A phenylalanine juts from a helix of the LPP20 lipoprotein of Rhodohalobacter, an oily ring in a stretch of surface crowded with charges. Our 63-residue minibinder has to accommodate both kinds of chemistry, along with a nearby patch of proline, isoleucine and methionine. All the structures and binding changes described here are a computational model's predictions, not observations.

The target sequence: MKYFFVLVISAILFTHCASTETVSNNEESPESTEEPEEQFAPEWFDSNVESNSDSLSFSGYSHSVADNEDRARQQAERIAISNLRFEIDRYAEKVRRELEEEEGTNPFGTPEFIMNLRNVIQELDLSDANIKSEVKEKDGIPHLFIHAELSRSAVVDKLSAEMSNTSFIEVLN

The starting binder: SLVDYMKRRVANLRRYLGDRLTDEHRELLDKIEDALDNNPEKAYEIFGEHDDAYDQIYDLLDQ

Predicted complex (target, then binder):
Amino acid sequence: MKYFFVLVISAILFTHCASTETVSNNEESPESTEEPEEQFAPEWFDSNVESNSDSLSFSGYSHSVADNEDRARQQAERIAISNLRFEIDRYAEKVRRELEEEEGTNPFGTPEFIMNLRNVIQELDLSDANIKSEVKEKDGIPHLFIHAELSRSAVVDKLSAEMSNTSFIEVLN
Amino acid sequence: SLVDYMKRRVANLRRYLGDRLTDEHRELLDKIEDALDNNPEKAYEIFGEHDDAYDQIYDLLDQ
């Protein structure tokens, strides 16, 4: 019995600490997440991913500290293109898996098809990608941001020119 | 080269998926990386033996 009275009183006292927080309305957002890094990057740069795609295009990104402008730019562009190639590979792999599920493992689930697809993608000429770049300084240090982009139709055309399987090509379109 | 491409692809899979990879997925990626370093022809055979885990990794990418 004594413990019940103490517990009730303690609970009431805790609820009277409302002075620390006025009525809610705007939810208190947790801060401290490194939000400033995203605001530092250009608006067109997606800091959360290295590559992405949608119904219109495929994208690869890179961000680097530029200690030698020419060498840093060449390297950053190669990285952005490599990330673009990964996104294209991801798309082509999705098509392969869909066909395997619909039509069965042969040929789409065989090591030969899987590795041939990888070889096609690694050899794709992506030199016509649209390159957007920007240099921004933070604390006297130059940062280079790169976006490499190809339209979806350009990617489909490149893959269709290199693949011979009719079902694969039809799903790409 | 295809070996260099495959290594970058494995690195990208680890980076994108992080802790979403299961122990089975990580074991497969480890075997592929070891094969790419020591005997690339064996890496190609590993795909044929582990295609379920390989497909699961890509399904995670697609959500």

The binder meets the target with its first and third helices. The first covers that ring, target Phe86, and reaches across to target Met115 and Arg118. The third also touches Met115, then runs alongside the target's charged Arg90, Glu93, Arg96, Arg97 and Glu100. Each variant makes one change to the template, meaning the best design so far, and is judged against it.

We begin in the binder's first helix with Tyr16Arg. The tyrosine rests against target Glu50 and Phe86 and hydrogen-bonds to the backbone and side chain of target Ser51. Against the target, this variant is predicted to perform worse than the template, so the tyrosine stays. The model finds no reliable placement for the variant, which leaves the cause open. In this template, the ring's packing and hydrogen bonding may be hard to spare.

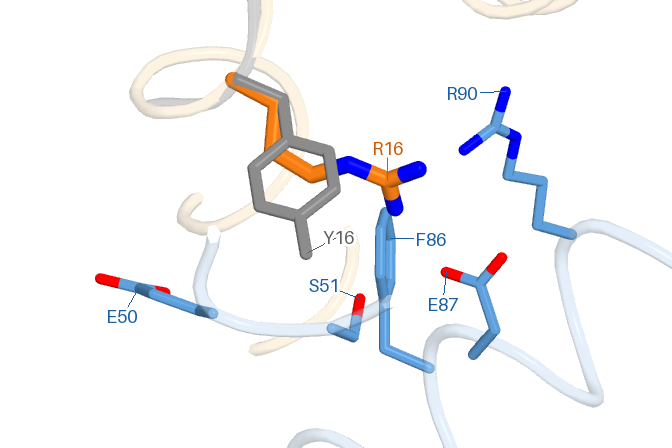
Tyr16Arg laid onto the template's pose near target Glu50, Ser51 and Phe86, with the old side chain in gray, the new one in orange and target residues in blue. Dashes in these pictures mark polar contacts in a single prediction; the text follows the consensus of the predictions, so the two can differ.

Leu13Asn, one turn back along the helix, replaces a leucine that leans on target Phe86. In this model, the change appears to leave the binder worse at binding, and it is dropped. No trustworthy pose emerges. Asparagine is close to leucine in size but is polar and less comfortable in a helix, so this spot may prefer a greasy side chain.

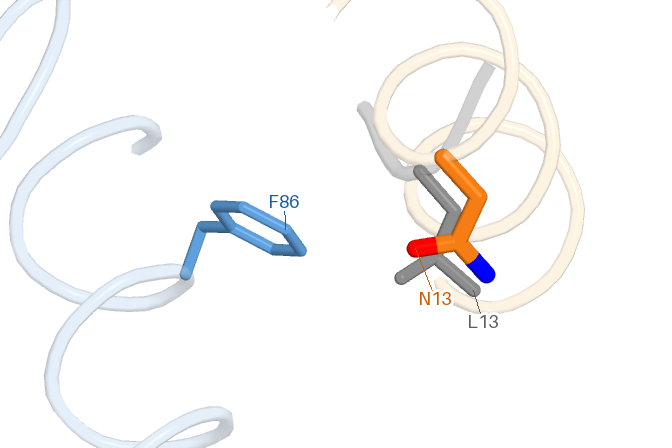
Leu13Asn beside target Phe86.

Near the binder's N-terminus, Leu2Lys alters a residue nestled against target Met115, Arg118 and Asn119. With the lysine in place, the binder is expected to hold the target more loosely, so the template keeps Leu2. The new contacts are uncertain, but putting a positive charge beside target Arg118 plausibly trades useful packing for repulsion.

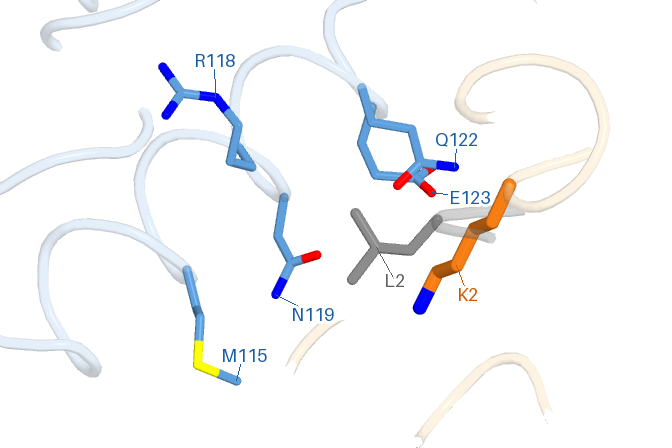
Leu2Lys with target Met115, Arg118, Asn119 and Gln122.

Asp51Lys reverses a charge in the binder's third helix, where the aspartate lies close to target Glu100. The prediction is that this is strongly beneficial for binding, and the variant becomes the template. The lysine forms a salt bridge with Glu100 and lies against target Gly109, although it also approaches the positive target Arg96.

Elsewhere, binder Tyr44 picks up target Glu112 and binder Tyr54 gains a hydrogen bond to target Glu93, while binder Asp62 loses its bridge to target Arg90. The likeliest source of the gain is that a repulsion between acids has become an attraction.

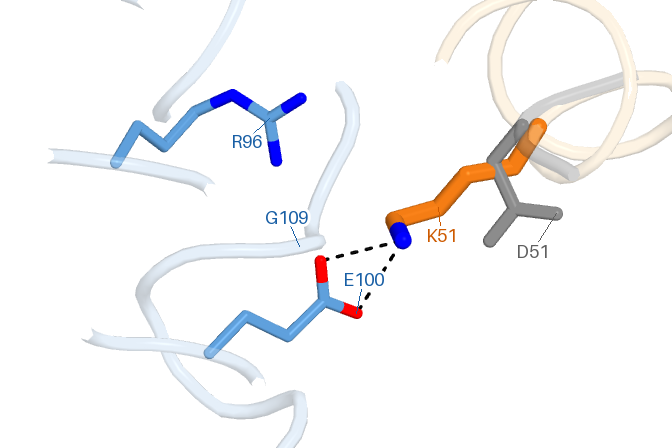
Asp51Lys with target Arg96, Glu100 and Gly109.

A turn further on comes Asp55Phe. This binder aspartate has mixed company: it bridges to target Arg96 and touches Arg97, but also sits near the target's acidic Glu93 and Glu100. Here's what the change does in the model: it lowers affinity sharply. Asp55 stays, and the variant has no dependable pose to inspect. Presumably the salt bridge is worth more than relief from the nearby acids, and a bulky nonpolar ring fits poorly among so many charges.

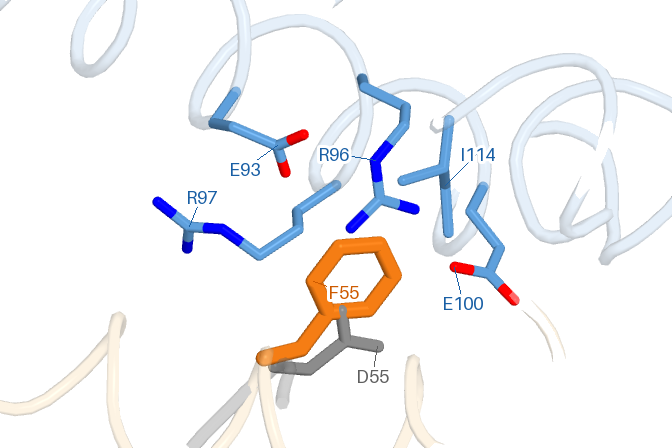
Asp55Phe laid onto the template's pose among target Glu93, Arg96, Arg97 and Glu100.

Tyr44Asn shrinks a third-helix residue that spreads over target Pro111, Glu112 and Met115. The calculation suggests poorer binding, and the template is unchanged. The asparagine reaches only Pro111, so it is probably too short to cover the patch and offers little in exchange.

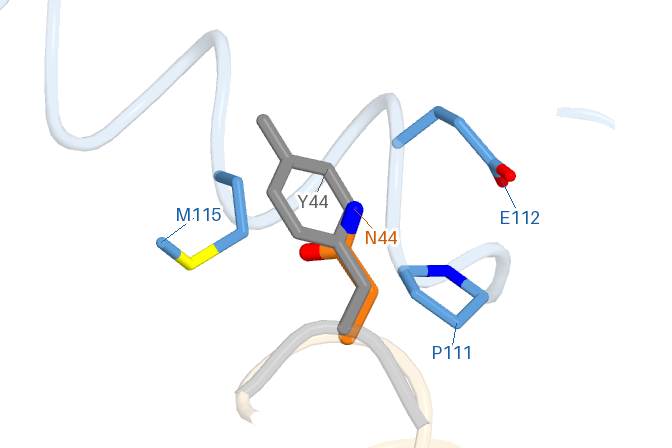
Tyr44Asn with target Pro111, Glu112 and Met115.

Phe47Met swaps one hydrophobic side chain for another where the binder's third helix meets target Met115. This variant is predicted to perform far worse than the template and is set aside. The methionine still touches Met115, though binder Tyr44 loses contact with target Glu112. That hardly explains so large a drop. One possibility is that a flexible, unbranched chain supports the local packing less firmly.

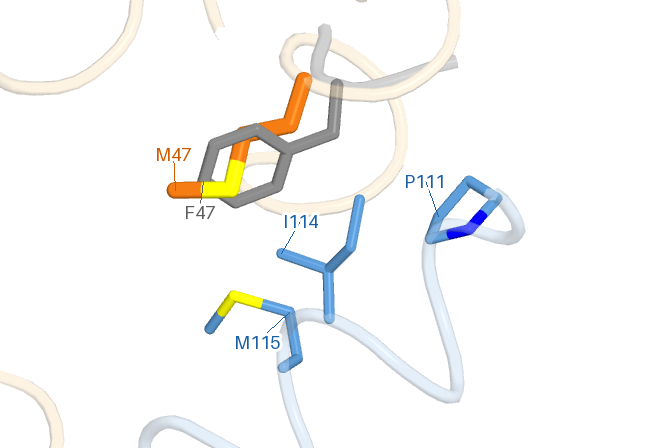
Phe47Met with target Pro111, Ile114 and Met115.

Tyr44Pro returns to the binder tyrosine covering target Pro111, Glu112 and Met115. In the model, it leaves the binder much worse at binding, so Tyr44 remains. The variant cannot be placed with confidence. Proline lacks the backbone amide hydrogen that a helix normally uses, so it may distort the third helix as well as removing the ring's contacts.

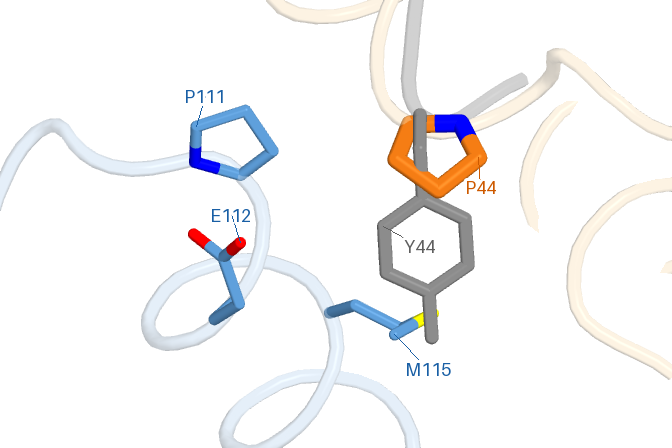
Tyr44Pro beside target Pro111, Glu112 and Met115.

In the first helix, Arg9Tyr replaces an arginine that lies against target Phe86, Asp89 and Arg118, pairing with the aspartate's charge while sitting close to the like charge of Arg118. With tyrosine there, the binder is predicted to bind more loosely, and the change is not kept. The ring touches the same target residues but cannot form the salt bridge. Binder Tyr16 also slips off target Glu50, and binder Asp55 off target Arg97. The bridge to Asp89 seems to outweigh the cost of having arginines side by side.

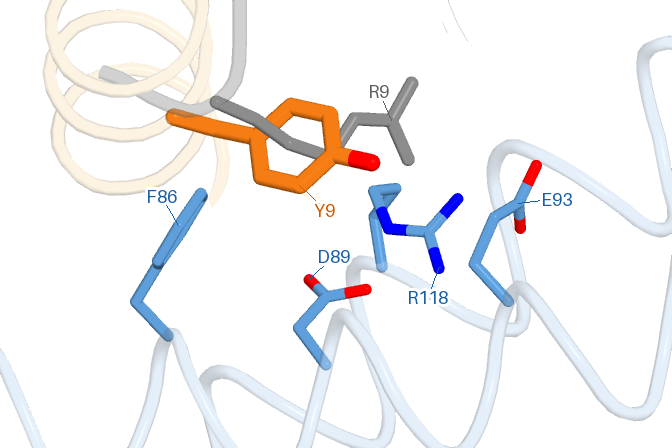
Arg9Tyr with target Phe86, Asp89 and Arg118.

Tyr44Arg puts a long, positive side chain where the binder's ring meets target Pro111, Glu112 and Met115. It is computed to be about neutral for binding, and the template keeps its tyrosine. The arginine touches only Pro111, and binder Met6 loses contact with target Arg118. Asparagine kept the same Pro111 contact and fared worse, so packing alone doesn't explain the difference. A loose attraction to target Glu112 might compensate, though no salt bridge appears.

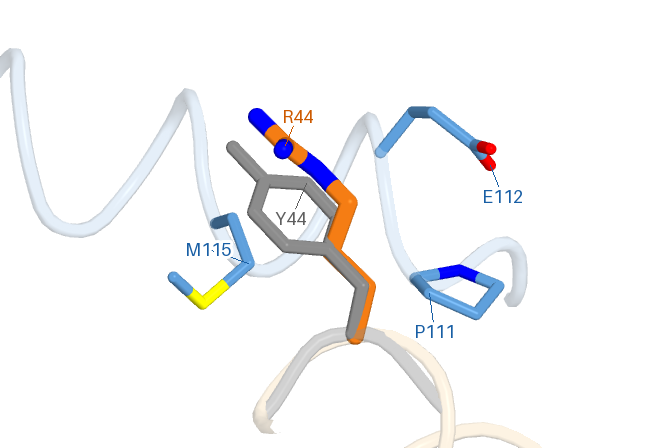
Tyr44Arg near target Pro111, Glu112 and Met115.

At the binder's C-terminal end, Asp62Trp replaces an aspartate paired with target Arg97. Evaluating it in the model suggests much poorer binding, so Asp62 is retained. There is no convincing pose, but the change removes a negative charge from beside the target's Arg90, Lys94 and Arg97. A small acid probably suits that basic cluster far better than a large neutral ring.

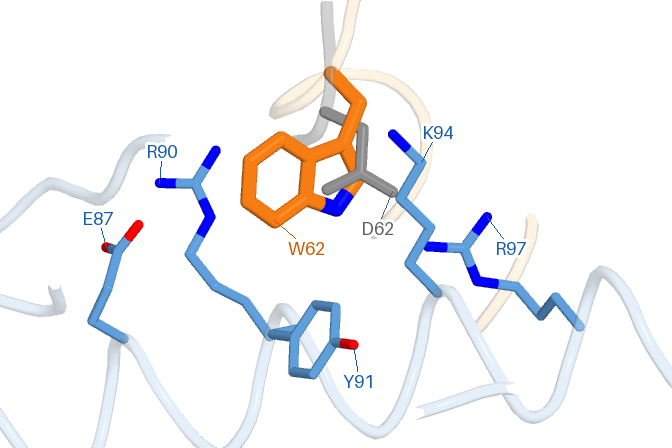
Asp62Trp laid onto the template's pose near target Arg90, Lys94 and Arg97.

Tyr44Glu places an acid at the binder position that covers target Pro111, Glu112 and Met115. Against the target, the variant is predicted to perform far worse than the template, and it is discarded. Its placement is uncertain, but the contrast with arginine is instructive. Both remove the ring, yet only glutamate would repel target Glu112, which suggests that the sign of the charge matters here.

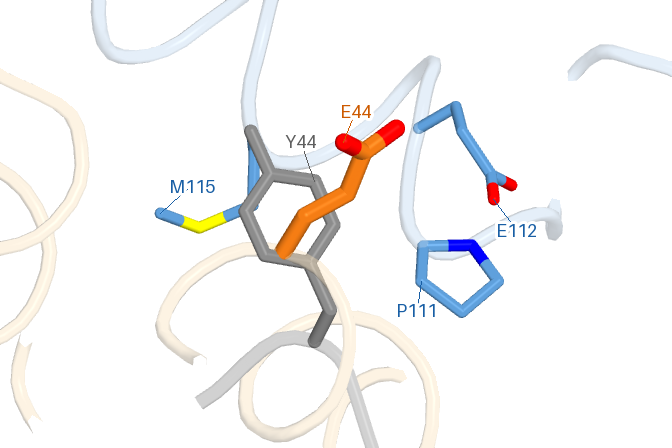
Tyr44Glu laid onto the template's pose by target Pro111, Glu112 and Met115.

Tyr16Arg comes up again, now on the template carrying Lys51. Here the binder's tyrosine touches target Glu50 and Phe86 and hydrogen-bonds to target Ser51. In this model, the change appears to leave the binder better at binding, and it joins the template. The arginine forms a salt bridge with Glu50 while keeping the Ser51 hydrogen bond and the Phe86 contact. Binder Asp62 also regains its bridge to target Arg90.

The same change was unfavorable in the starting design, which differs only at binder position 51. Perhaps Lys51 steadies the complex enough for the arginine to find its partner. A verdict on a side chain belongs to the template in which it is tested.

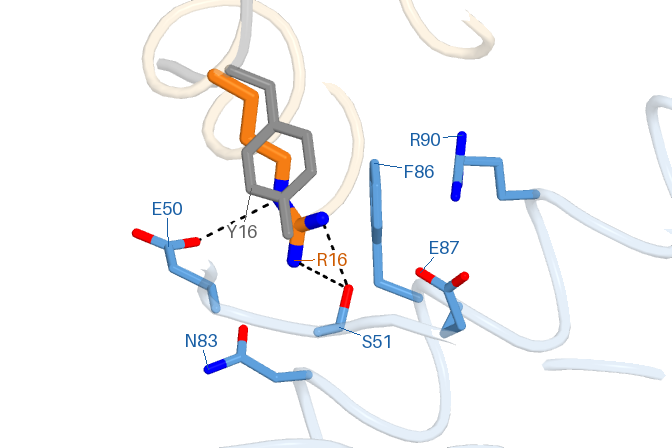
Tyr16Arg with target Glu50, Ser51, Phe86 and Arg90.

Tyr54Glu changes a third-helix tyrosine that rests on target Glu93 and Ile114 and hydrogen-bonds to target Glu93 and Arg118. With glutamate in place, the binder is expected to bind far more loosely, so Tyr54 stays. The new residue makes no lasting contact with the target, and although binder Asp55 gains a salt bridge to target Arg97, some neighboring packing is lost. Glutamate likely lacks the ring's reach and brings an unwelcome charge toward Glu93.

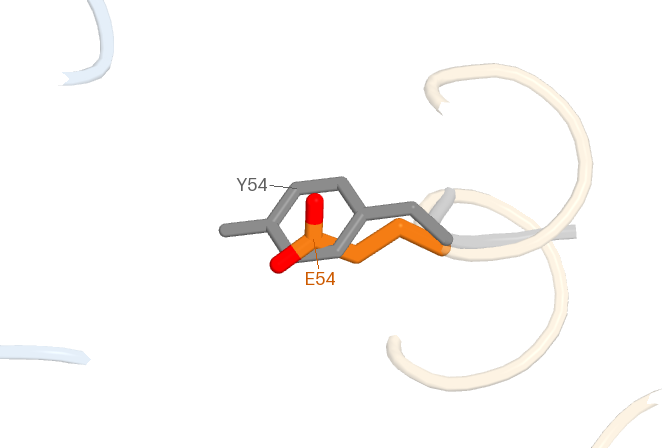
Tyr54Glu with the old binder laid onto the new pose and no target residue near enough to draw.

Arg9Tyr is also tried again, now with Lys51 and Arg16 in the binder. The arginine at position 9 still bridges to target Asp89 and touches target Phe86 and Arg118. The change is predicted to be detrimental, and the template holds. This time the tyrosine reaches only Phe86 and Asp89, while binder Lys51 leaves target Gly109 and binder Asp55 leaves target Arg97. A setback in both templates strengthens the case that the Asp89 salt bridge matters.

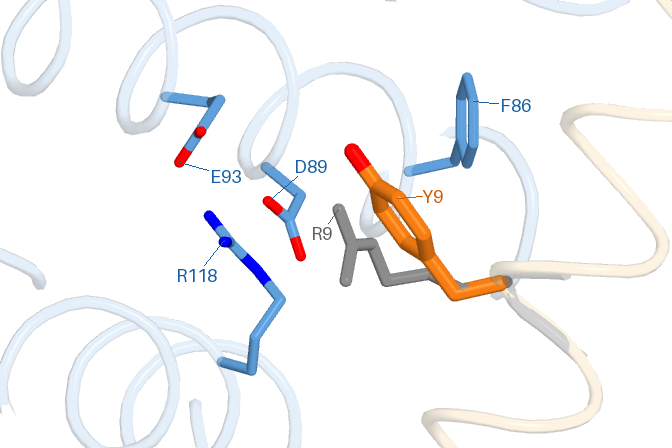
Arg9Tyr among target Phe86, Asp89, Glu93 and Arg118.

Phe47Leu trims a binder ring that, in the current template, contacts target Pro111, Ile114 and Met115. Here's what that does: it raises predicted affinity, and Leu47 is carried forward. The leucine keeps Pro111 and Met115 but gives up Ile114, so the contacts offer no obvious explanation. Its compact, branched shape may fit more easily than phenylalanine while being less floppy than methionine, though methionine was tested in an earlier template.

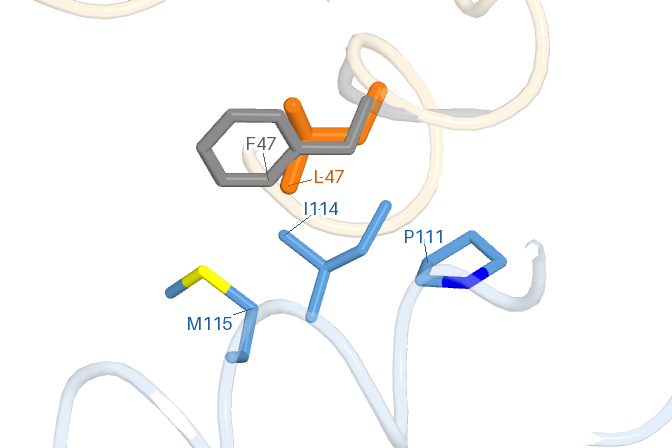
Phe47Leu with target Pro111, Ile114 and Met115.

Leu13Met revisits the first-helix leucine that leans on target Phe86. The calculation suggests better binding, and this variant becomes the template. Curiously, the methionine itself has no persistent contact with the target. Around it, binder Tyr5 now touches Phe86, binder Arg9 hydrogen-bonds to the Phe86 backbone, and binder Asn12 hydrogen-bonds to target Glu50. Meanwhile, binder Met6 and Arg9 move away from target Arg118, easing the meeting of arginines. The benefit may be indirect: unlike asparagine, methionine stays hydrophobic and helix-friendly, and it may let the helix settle differently.

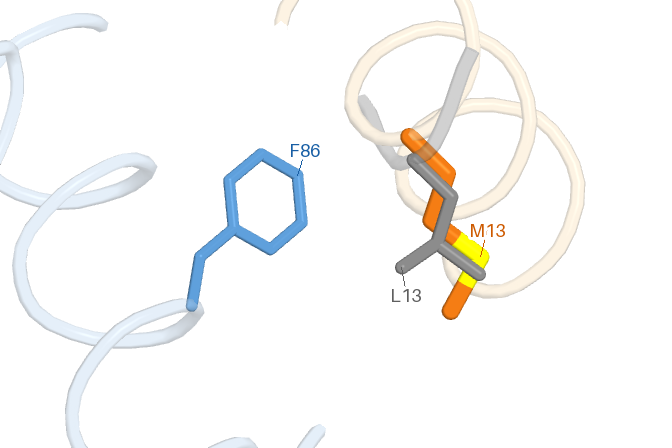
Leu13Met beside target Phe86.

The best design overall is Leu13Met/Tyr16Arg/Phe47Leu/Asp51Lys. It is predicted to bind far better than the start, and its interface is modelled with confidence.

Its sequence: SLVDYMKRRVANMRRRLGDRLTDEHRELLDKIEDALDNNPEKAYEILGEHKDAYDQIYDLLDQ

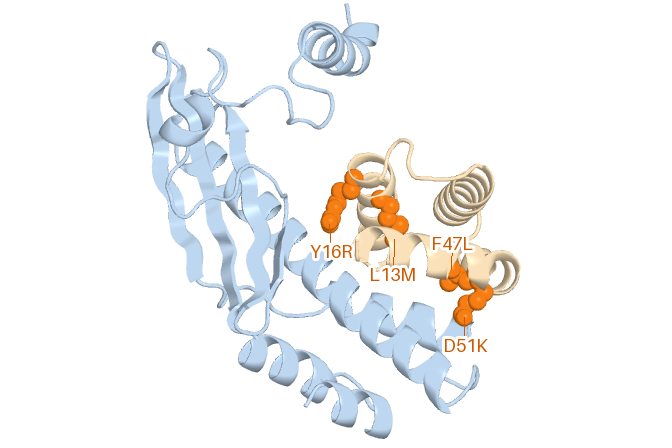
The whole final complex, with the target in pale blue, the binder in pale orange and the side chains of Leu13Met/Tyr16Arg/Phe47Leu/Asp51Lys as orange spheres.

So what does this target want from a binder? Along the third helix and the tail, the predictions favor charges matched to their local partners: a lysine at binder position 51 for target Glu100, and acids at 55 and 62 for target Arg96, Arg90 and Arg97. They also favor a tyrosine at 54 to span target Glu93, Ile114 and Arg118. Over target Pro111 and Met115, the preferred pairing is leucine at binder position 47 with tyrosine at 44, where arginine does about as well.

In the first helix, the predictions favor leucine at position 2, arginine at 9 to pair with target Asp89, and a hydrophobic residue at 13, with methionine the best of those tried. Arginine at 16 is favored once Lys51 is present, though its contacts do not persist in the final model. Binder Tyr5, Asn12, Arg15, Tyr58 and Asp59 also line the interface, but their importance is untested.

The things to avoid, by the same predictions, are acids at binder positions 44, 51 and 54, bulky rings in place of the bridging residues at 9, 55 and 62, and polar replacements for the leucines at 2 and 13. Proline or asparagine at 44 and methionine at 47 are disfavored too, so even on the target's greasy patch, shape appears to count alongside chemistry.